The target is a bacterial protein containing a DUF4160 domain. Its binding site runs along an exposed strand edge, across an adjoining hydrophobic patch and out to surrounding loops and helices rich in charged residues.

Target sequence: MKSLKHEEVDTQGGLFEMANLSPKRTGLPFVVWISPKAGARHDVRVKVSKSPKVHPSELIAIAIRPDVHEVGSNKMSAGDLAILKKWIAANYDVIVKYWDGEIECTEDAIAALKPID

The starting design is a 67-residue minibinder: QEEEEEEGEDLYDRLFRIALEAQLKNNITAGDMIIRVNLYPDGTLDIIFRVDGVIIFRARALLPHHQ

The two are predicted to dock like this:
Amino acid sequence: MKSLKHEEVDTQGGLFEMANLSPKRTGLPFVVWISPKAGARHDVRVKVSKSPKVHPSELIAIAIRPDVHEVGSNKMSAGDLAILKKWIAANYDVIVKYWDGEIECTEDAIAALKPID
Amino acid sequence: QEEEEEEGEDLYDRLFRIALEAQLKNNITAGDMIIRVNLYPDGTLDIIFRVDGVIIFRARALLPHHQ
């Protein structure tokens, strides 16, 4: 299996990479997306969709720090958000390290994540 | 706070959106997938979906306005 060769994500036209995490991986009843910062002008977020096929306008953006909360117009149910918060708490270090570049290899980030069940 | 103007125009968000549109259009539902977008100087995007090191989808697109 080939990991990415430490190719830097360049803010001006280089490589951008991210991970799509299935319910099987996470134990959550929805799809989660994680990424490095890669030129984003905001702090760490994850994105969530209710189904594996999603229009970009249906994504729910979730800020991670200083506290976990929805950003933008799309919202989760209170129950789904509570379950997501459990998963984020269990995987906080990985999510943040991947965003911050301390985990550079996307496959290493995926491998380090733990399901909630 | 009601508007996410800071988010709506950065390259990260645009590339994320373009990758999702490609995934949706091509009915790709694989999970635990790595998505890579290569951007070339001429504005061409190379969108690659990879599962466990295997490319399961590859497409090209044009980024309408990029520098």
């Amino acid at each position: 299996m080939k990991s990415l060769k430490h190719e830097e994500v360049d803010t001006q036209g280089g490589l951008f990479e991210m991970a799509n995490l299935s319910p099987k991986r996470t134990g959550l009843p929805f799809v989660v997306w994680i990424s490095p910062k890669a030129g984003a002008r905001h702090d760490v977020r994850v994105k969530v969709s209710k189904s594996p096929k999603v229009h970009p306008s249906e994504l729910i953006a979730i800020a991670i720090r200083p506290d976990v909360h929805e950003v933008g117009s799309n919202k989760m149910s209170a129950g789904d958000l509570a379950i997501l918060k459990k998963w984020i708490a269990a995987n906080y270090d990985v999510i943040v390290k991947y965003w911050d570049g301390e985990i550079e290899c996307t496959e290493d980030a995926i491998a380090a994540l733990k399901p909630i069940d | 706070q009601e508007e996410e103007e800071e988010e709506g125009e950065d390259l990260y968000d645009r590339l994320f959106r373009i990758a999702l549109e490609a995934q949706l259009k091509n009915n790709i539902t694989a999970g635990d997938m790595i998505i890579r977008v290569n951007l070339y100087p001429d504005g061409t995007l190379d969108i690659i979906f990879r599962v466990d090191g295997v490319i399961i989808f590859r497409a090209r697109a044009l980024l309408p306005h990029h520098q």

The binder's first strand pairs with the target backbone at F16, M18 and N20, while its first helix lies over target F16, M18, W33 and P56. All structures and binding effects here are model predictions, and experiments might show something different. Substitutions always refer to the binder, and each variant is compared with the working design, the best so far.

Y12→F, in the first helix, leaves computed binding about level. The tyrosine rests against target F16 and A40 and hydrogen-bonds to S35. Phenylalanine lacks the hydroxyl for that bond but touches the same residues, plus A38, which suggests the bond contributes little. The starting sequence remains the working design.

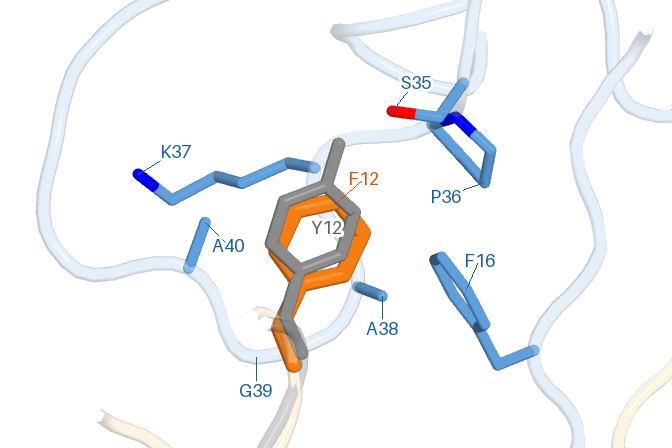
Y12→F near target F16, S35, A38 and A40, with the old side chain in gray, the new one in orange and target residues in blue. Dashes in these pictures mark polar contacts in a single prediction; some don't hold up in repeat predictions, and the text doesn't count them.

A variant combining E5→D, M33→F and R36→H ranks about the same and is set aside. Position 5 has no lasting contact either way, and F33 keeps its backbone bond to target N20 while adding side-chain contact. H36 trades arginine's salt bridge to target E17 for hydrogen bonds to E17 and the G14 backbone. The pose shifts, and gains and losses may simply cancel.

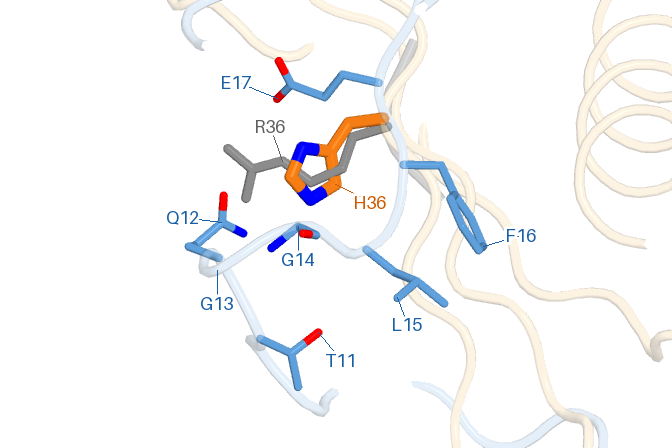
R36→H beside target G14, L15 and E17.

V51→D is predicted to be tolerated, with no gain to carry forward. Neither side chain at this second-strand position engages the target. Binder D32 loses a backbone bond to target N20, apparently at little cost.

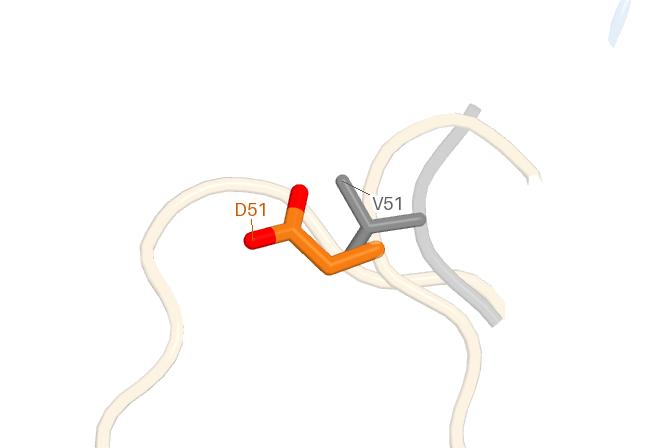
V51→D, with no target residue near enough to be drawn.

With E5→W, E6→D and E9→Q, the modelled interaction again hardly changes, and the working design stands. All lie in the binder's N-terminal loop. E9 only grazes target R41, and none of the new residues finds a steady partner, not even the large tryptophan.

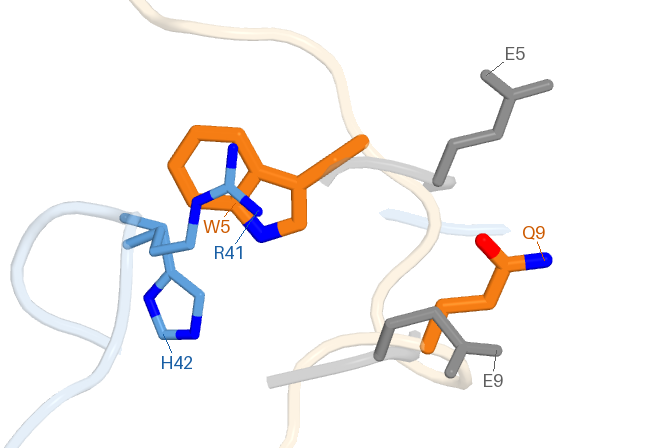
E9→Q and E5→W, shown with target R41 and H42.

Y12→A is expected to enhance affinity and gives a new working design. Alanine gives up the hydrogen bond to target S35, yet still touches F16 and now meets A38. Since removing only the hydroxyl made no difference, the gain plausibly comes from removing the ring, which may let the helix settle more comfortably against the target loop.

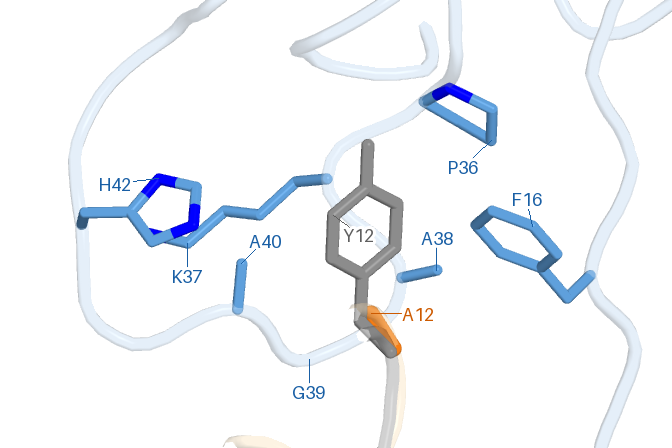
Y12→A facing target F16, A38 and A40.

G31→D makes no real difference to computed binding and is dropped. In the loop before the first strand, glycine just brushes target N20 and P52. Aspartate reaches target S22, but the neighboring binder D32 loses packing against S22 and R25, so contact seems to be moved around more than added.

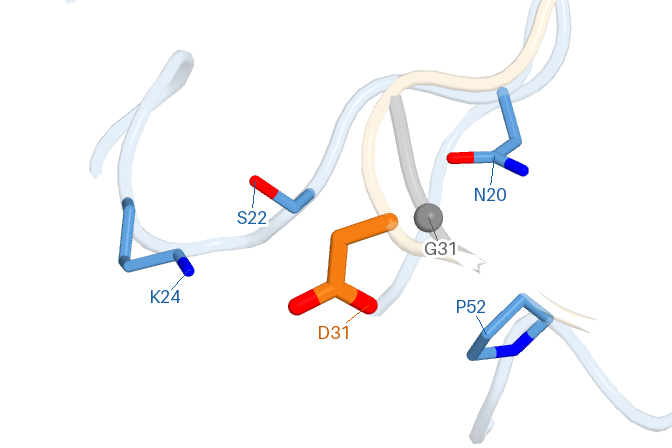
G31→D among target N20, S22, K24 and P52.

The Y40→R variant ranks alongside the working design without replacing it. Tyrosine, at the end of the first strand, leans on target Q12. Arginine could in principle pair with an acidic residue, but it only skims target E7 and forms no salt bridge.

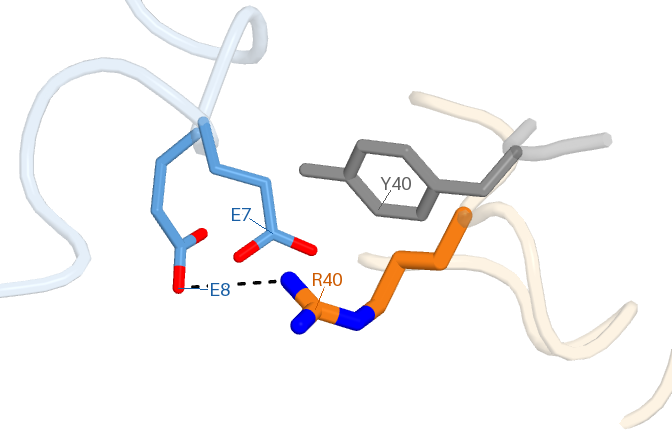
Y40→R near target E7 and E8, with the old binder laid onto the new pose.

Computed binding goes up with E7→P, N38→L and F57→A, and all three are carried forward. On the first strand, N38 hardly reaches target G14 and L15, whereas leucine packs against T11 and L15, a natural pairing for a nonpolar side chain. P7 loses a faint contact with target R41, and position 57 has no steady contact before or after. The leucine is the most visible explanation, though its effect cannot be separated from the others.

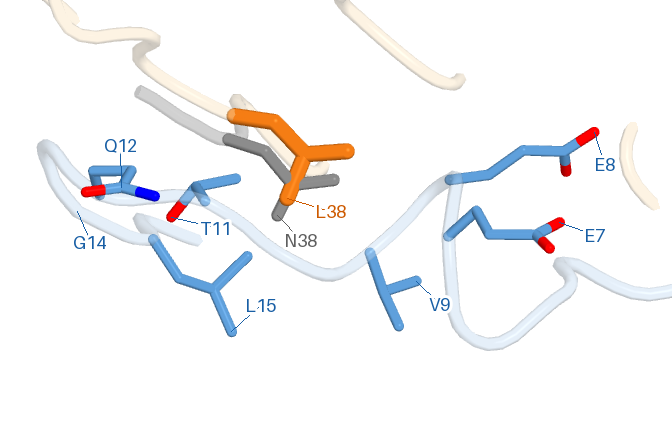
N38→L alongside target T11, G14 and L15.

I35→W makes the modelled interaction much weaker and is rejected. Like isoleucine, tryptophan keeps the backbone bond to target M18 and sits against M18 and W33. The losses appear nearby: binder F16 parts from target F16, and binder D32 loses contacts with N20 and S22. The large ring probably crowds the middle of the interface and displaces its neighbors.

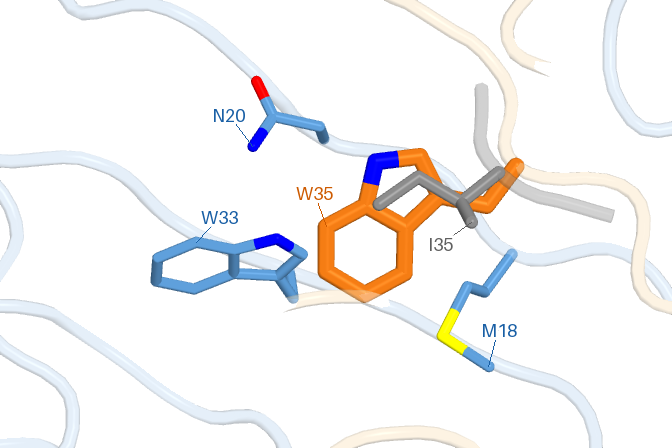
I35→W next to target M18, N20 and W33.

Together, L20→Y and V37→I leave predicted affinity much as it was, so neither is kept. Tyrosine retains leucine's contacts from the helix to target W33, P56 and L59 and adds M18. I37 holds the backbone bond to target F16 but loses valine's packing there, while binder F16 slips away from target F16, W33 and K47. The extra bulk seems to fit only by rearranging the core.

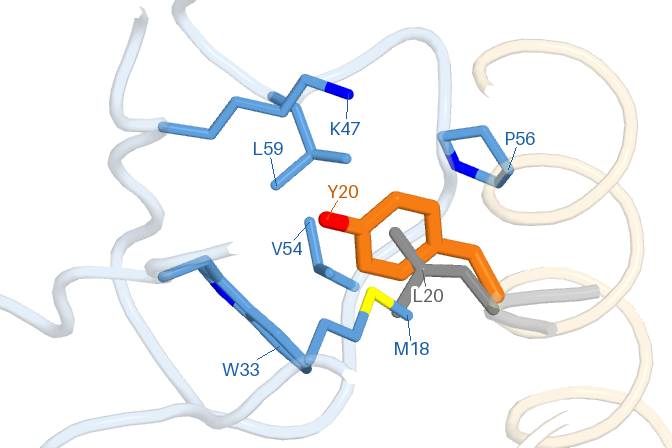
L20→Y over target M18, W33, P56 and L59.

The pair D13→F and D32→E ranks lower and is discarded. Binder D13 forms a hydrogen bond with target H42 and a salt bridge with K47; phenylalanine can only lie against K47. Glutamate at 32 preserves aspartate's bonds to target N20, S22 and R25. That points toward position 13 as the source of the loss, although the longer acid may also contribute.

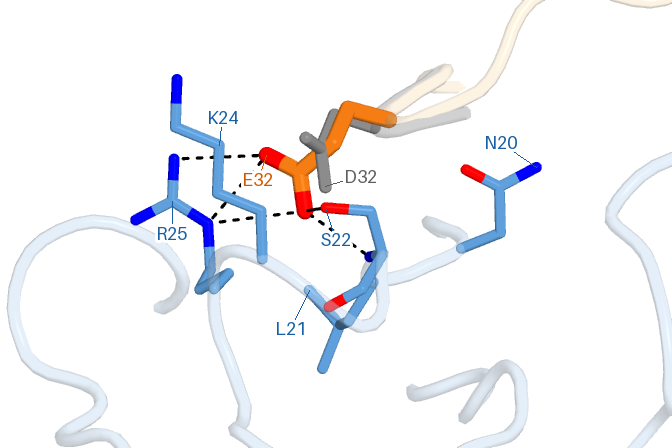
D32→E with target N20, L21, S22 and R25.

Combining N27→M, I55→V and R58→N is expected to reduce affinity, so the working design is unchanged. The loop residue N27 hydrogen-bonds to target K53, which methionine scarcely touches. Positions 55 and 58, in the third strand, make no steady target contact. The helix also loses contacts with target P52 and P56, so the cause could be the missing bond, an indirect change in the fold, or both.

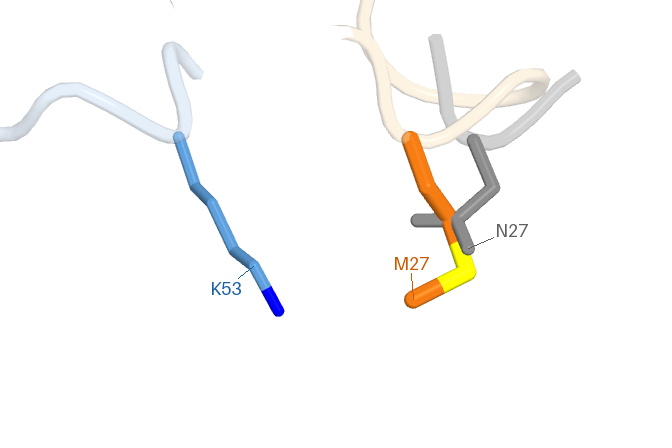
N27→M beside target K53.

Computed binding goes down with F16→W and T29→D, and both are left behind. Tryptophan keeps most of phenylalanine's partners, including target F16, M18, W33 and K47, exchanging L59 for I34 and S35. D29 touches target K53 as threonine did, without forming a salt bridge. These contacts do not clearly explain the decline.

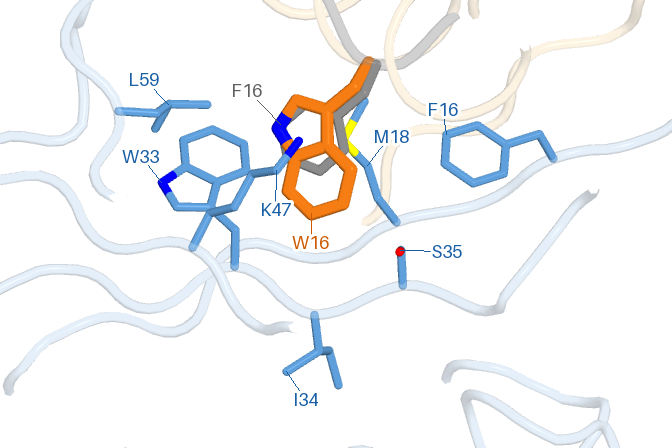
F16→W surrounded by target F16, M18, W33, I34, S35, K47 and L59.

D32→I, on its own, is predicted to be severely damaging and is not adopted. Just ahead of the first strand, aspartate hydrogen-bonds to target N20 through its backbone, bonds to both the backbone and side chain of S22, and forms a salt bridge with R25. Isoleucine loses all these bonds and merely rests on target R25 and I110. Nonpolar contact appears a poor substitute for this polar anchor.

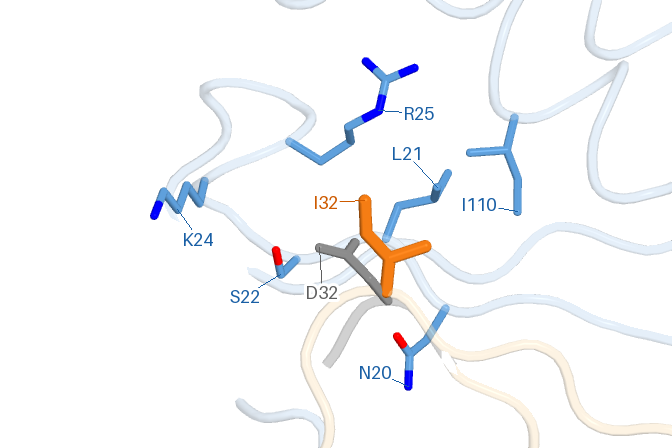
D32→I near target N20, S22, R25 and I110.

With F16→E and E21→L, the modelled interaction gets stronger, and this variant becomes the working design. E16 still packs against target F16 and M18, leaves W33 and L59, and forms a salt bridge with K47, which binder D13 gives up. Glutamate can offer its carbon stem to the hydrophobic patch and its charge to the lysine. Farther along the helix, L21 keeps the contact with target P56 and adds H55, both rings that suit a nonpolar partner. Either substitution, or both, could account for the gain.

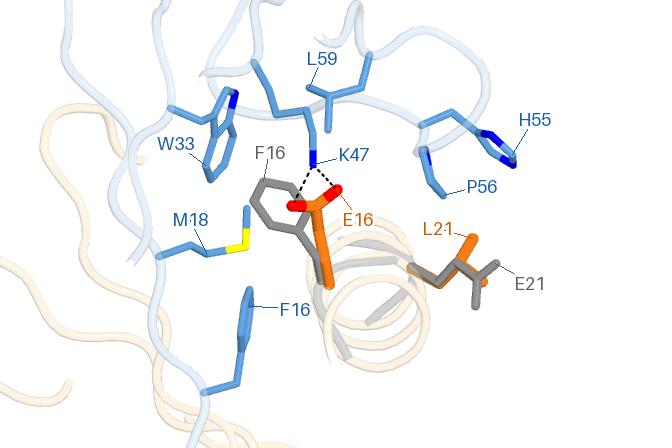
F16→E and E21→L facing target F16, M18, K47, H55 and P56.

A variant carrying R17→M and D32→H ranks lower and goes no further. Methionine lies against target P56 just as arginine did. Histidine keeps the backbone bond to target N20 and touches R25, but loses the salt bridge and the bonds to S22. Given the isoleucine result, position 32 is the likelier cause.

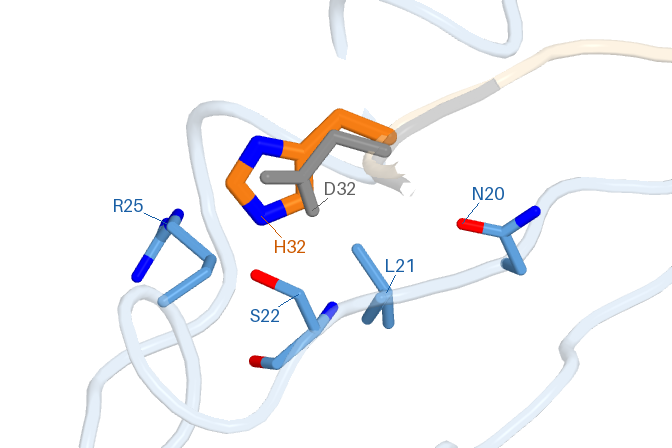
D32→H alongside target N20, S22 and R25.

Computed binding falls sharply with L20→P and A30→S, which are both rejected. Binder L20 had covered target W33, V54 and P56, and A30 had made a backbone bond to N20. The variant cannot be placed on the target with confidence, so its contacts are unknown. Proline lacks the amide hydrogen a helix needs and may disrupt this one, though the serine was not tested alone.

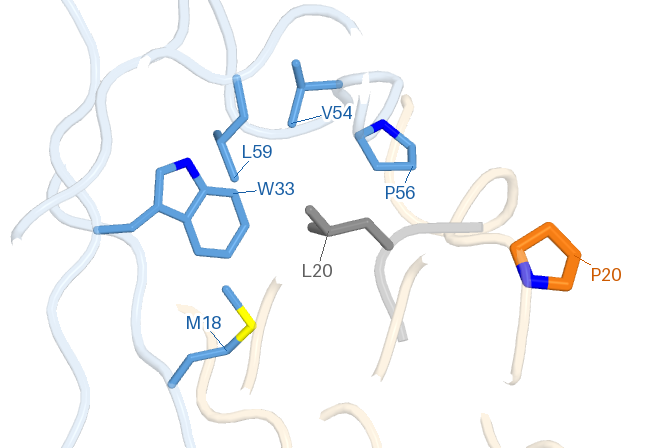
L20→P near target W33, V54 and P56, with the variant laid onto the earlier design's pose.

A12→S with D32→Y is expected to reduce affinity, and the working design holds. Serine stays against target F16 and adds a hydrogen bond to the A40 backbone. Tyrosine keeps the backbone bond to target N20 but loses the hydrogen bonds to S22 and the salt bridge to R25, while binder A30 also lets go of N20. Losing the aspartate again seems the more probable explanation.

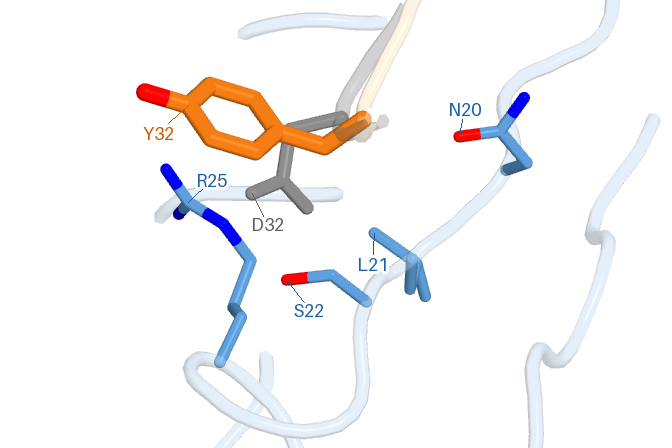
D32→Y next to target N20, S22 and R25.

The best design overall carries E7→P, Y12→A, F16→E, E21→L, N38→L and F57→A. It ranks far above the starting design, and its predicted interface is a confident one.

Final sequence: QEEEEEPGEDLADRLERIALLAQLKNNITAGDMIIRVLLYPDGTLDIIFRVDGVIIARARALLPHHQ

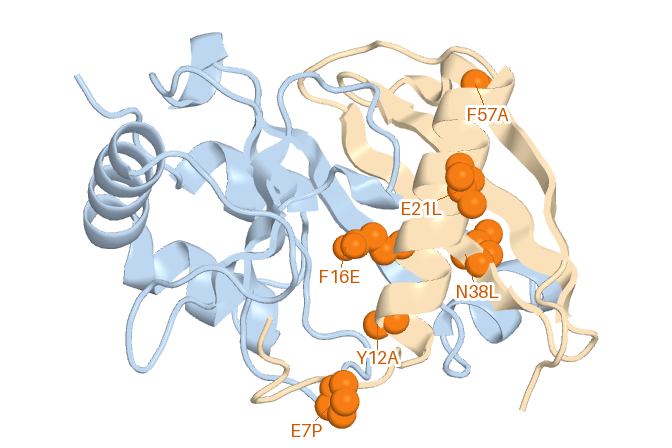
The final complex, with the target in pale blue, the binder in pale orange and side chains that differ from the start as orange spheres.

For this target, the predictions favor a binder strand whose backbone at positions 33, 35, 37 and 39 pairs with target N20, M18, F16 and G14. Moderately sized nonpolar side chains suit that strand: I34 against target T106, E107 and I110, I35 against M18 and W33, and L38 against L15. On the helix, they favor a small alanine at 12 and leucines at 20, 21 and 24, covering target W33 and the K53 to P56 stretch.

Polar partners complete the modelled interface. The best supported is aspartate at 32, facing target S22 and R25, since every variant replacing it ranks lower. The favored design also offers E16 to target K47, D13 to H42 and N27 to K53, although these were only tested alongside other changes. The predictions argue against tryptophan at 35, a nonpolar residue at 32 and, less directly, proline within the helix, and they show little to gain from changing only residues that do not reach the target.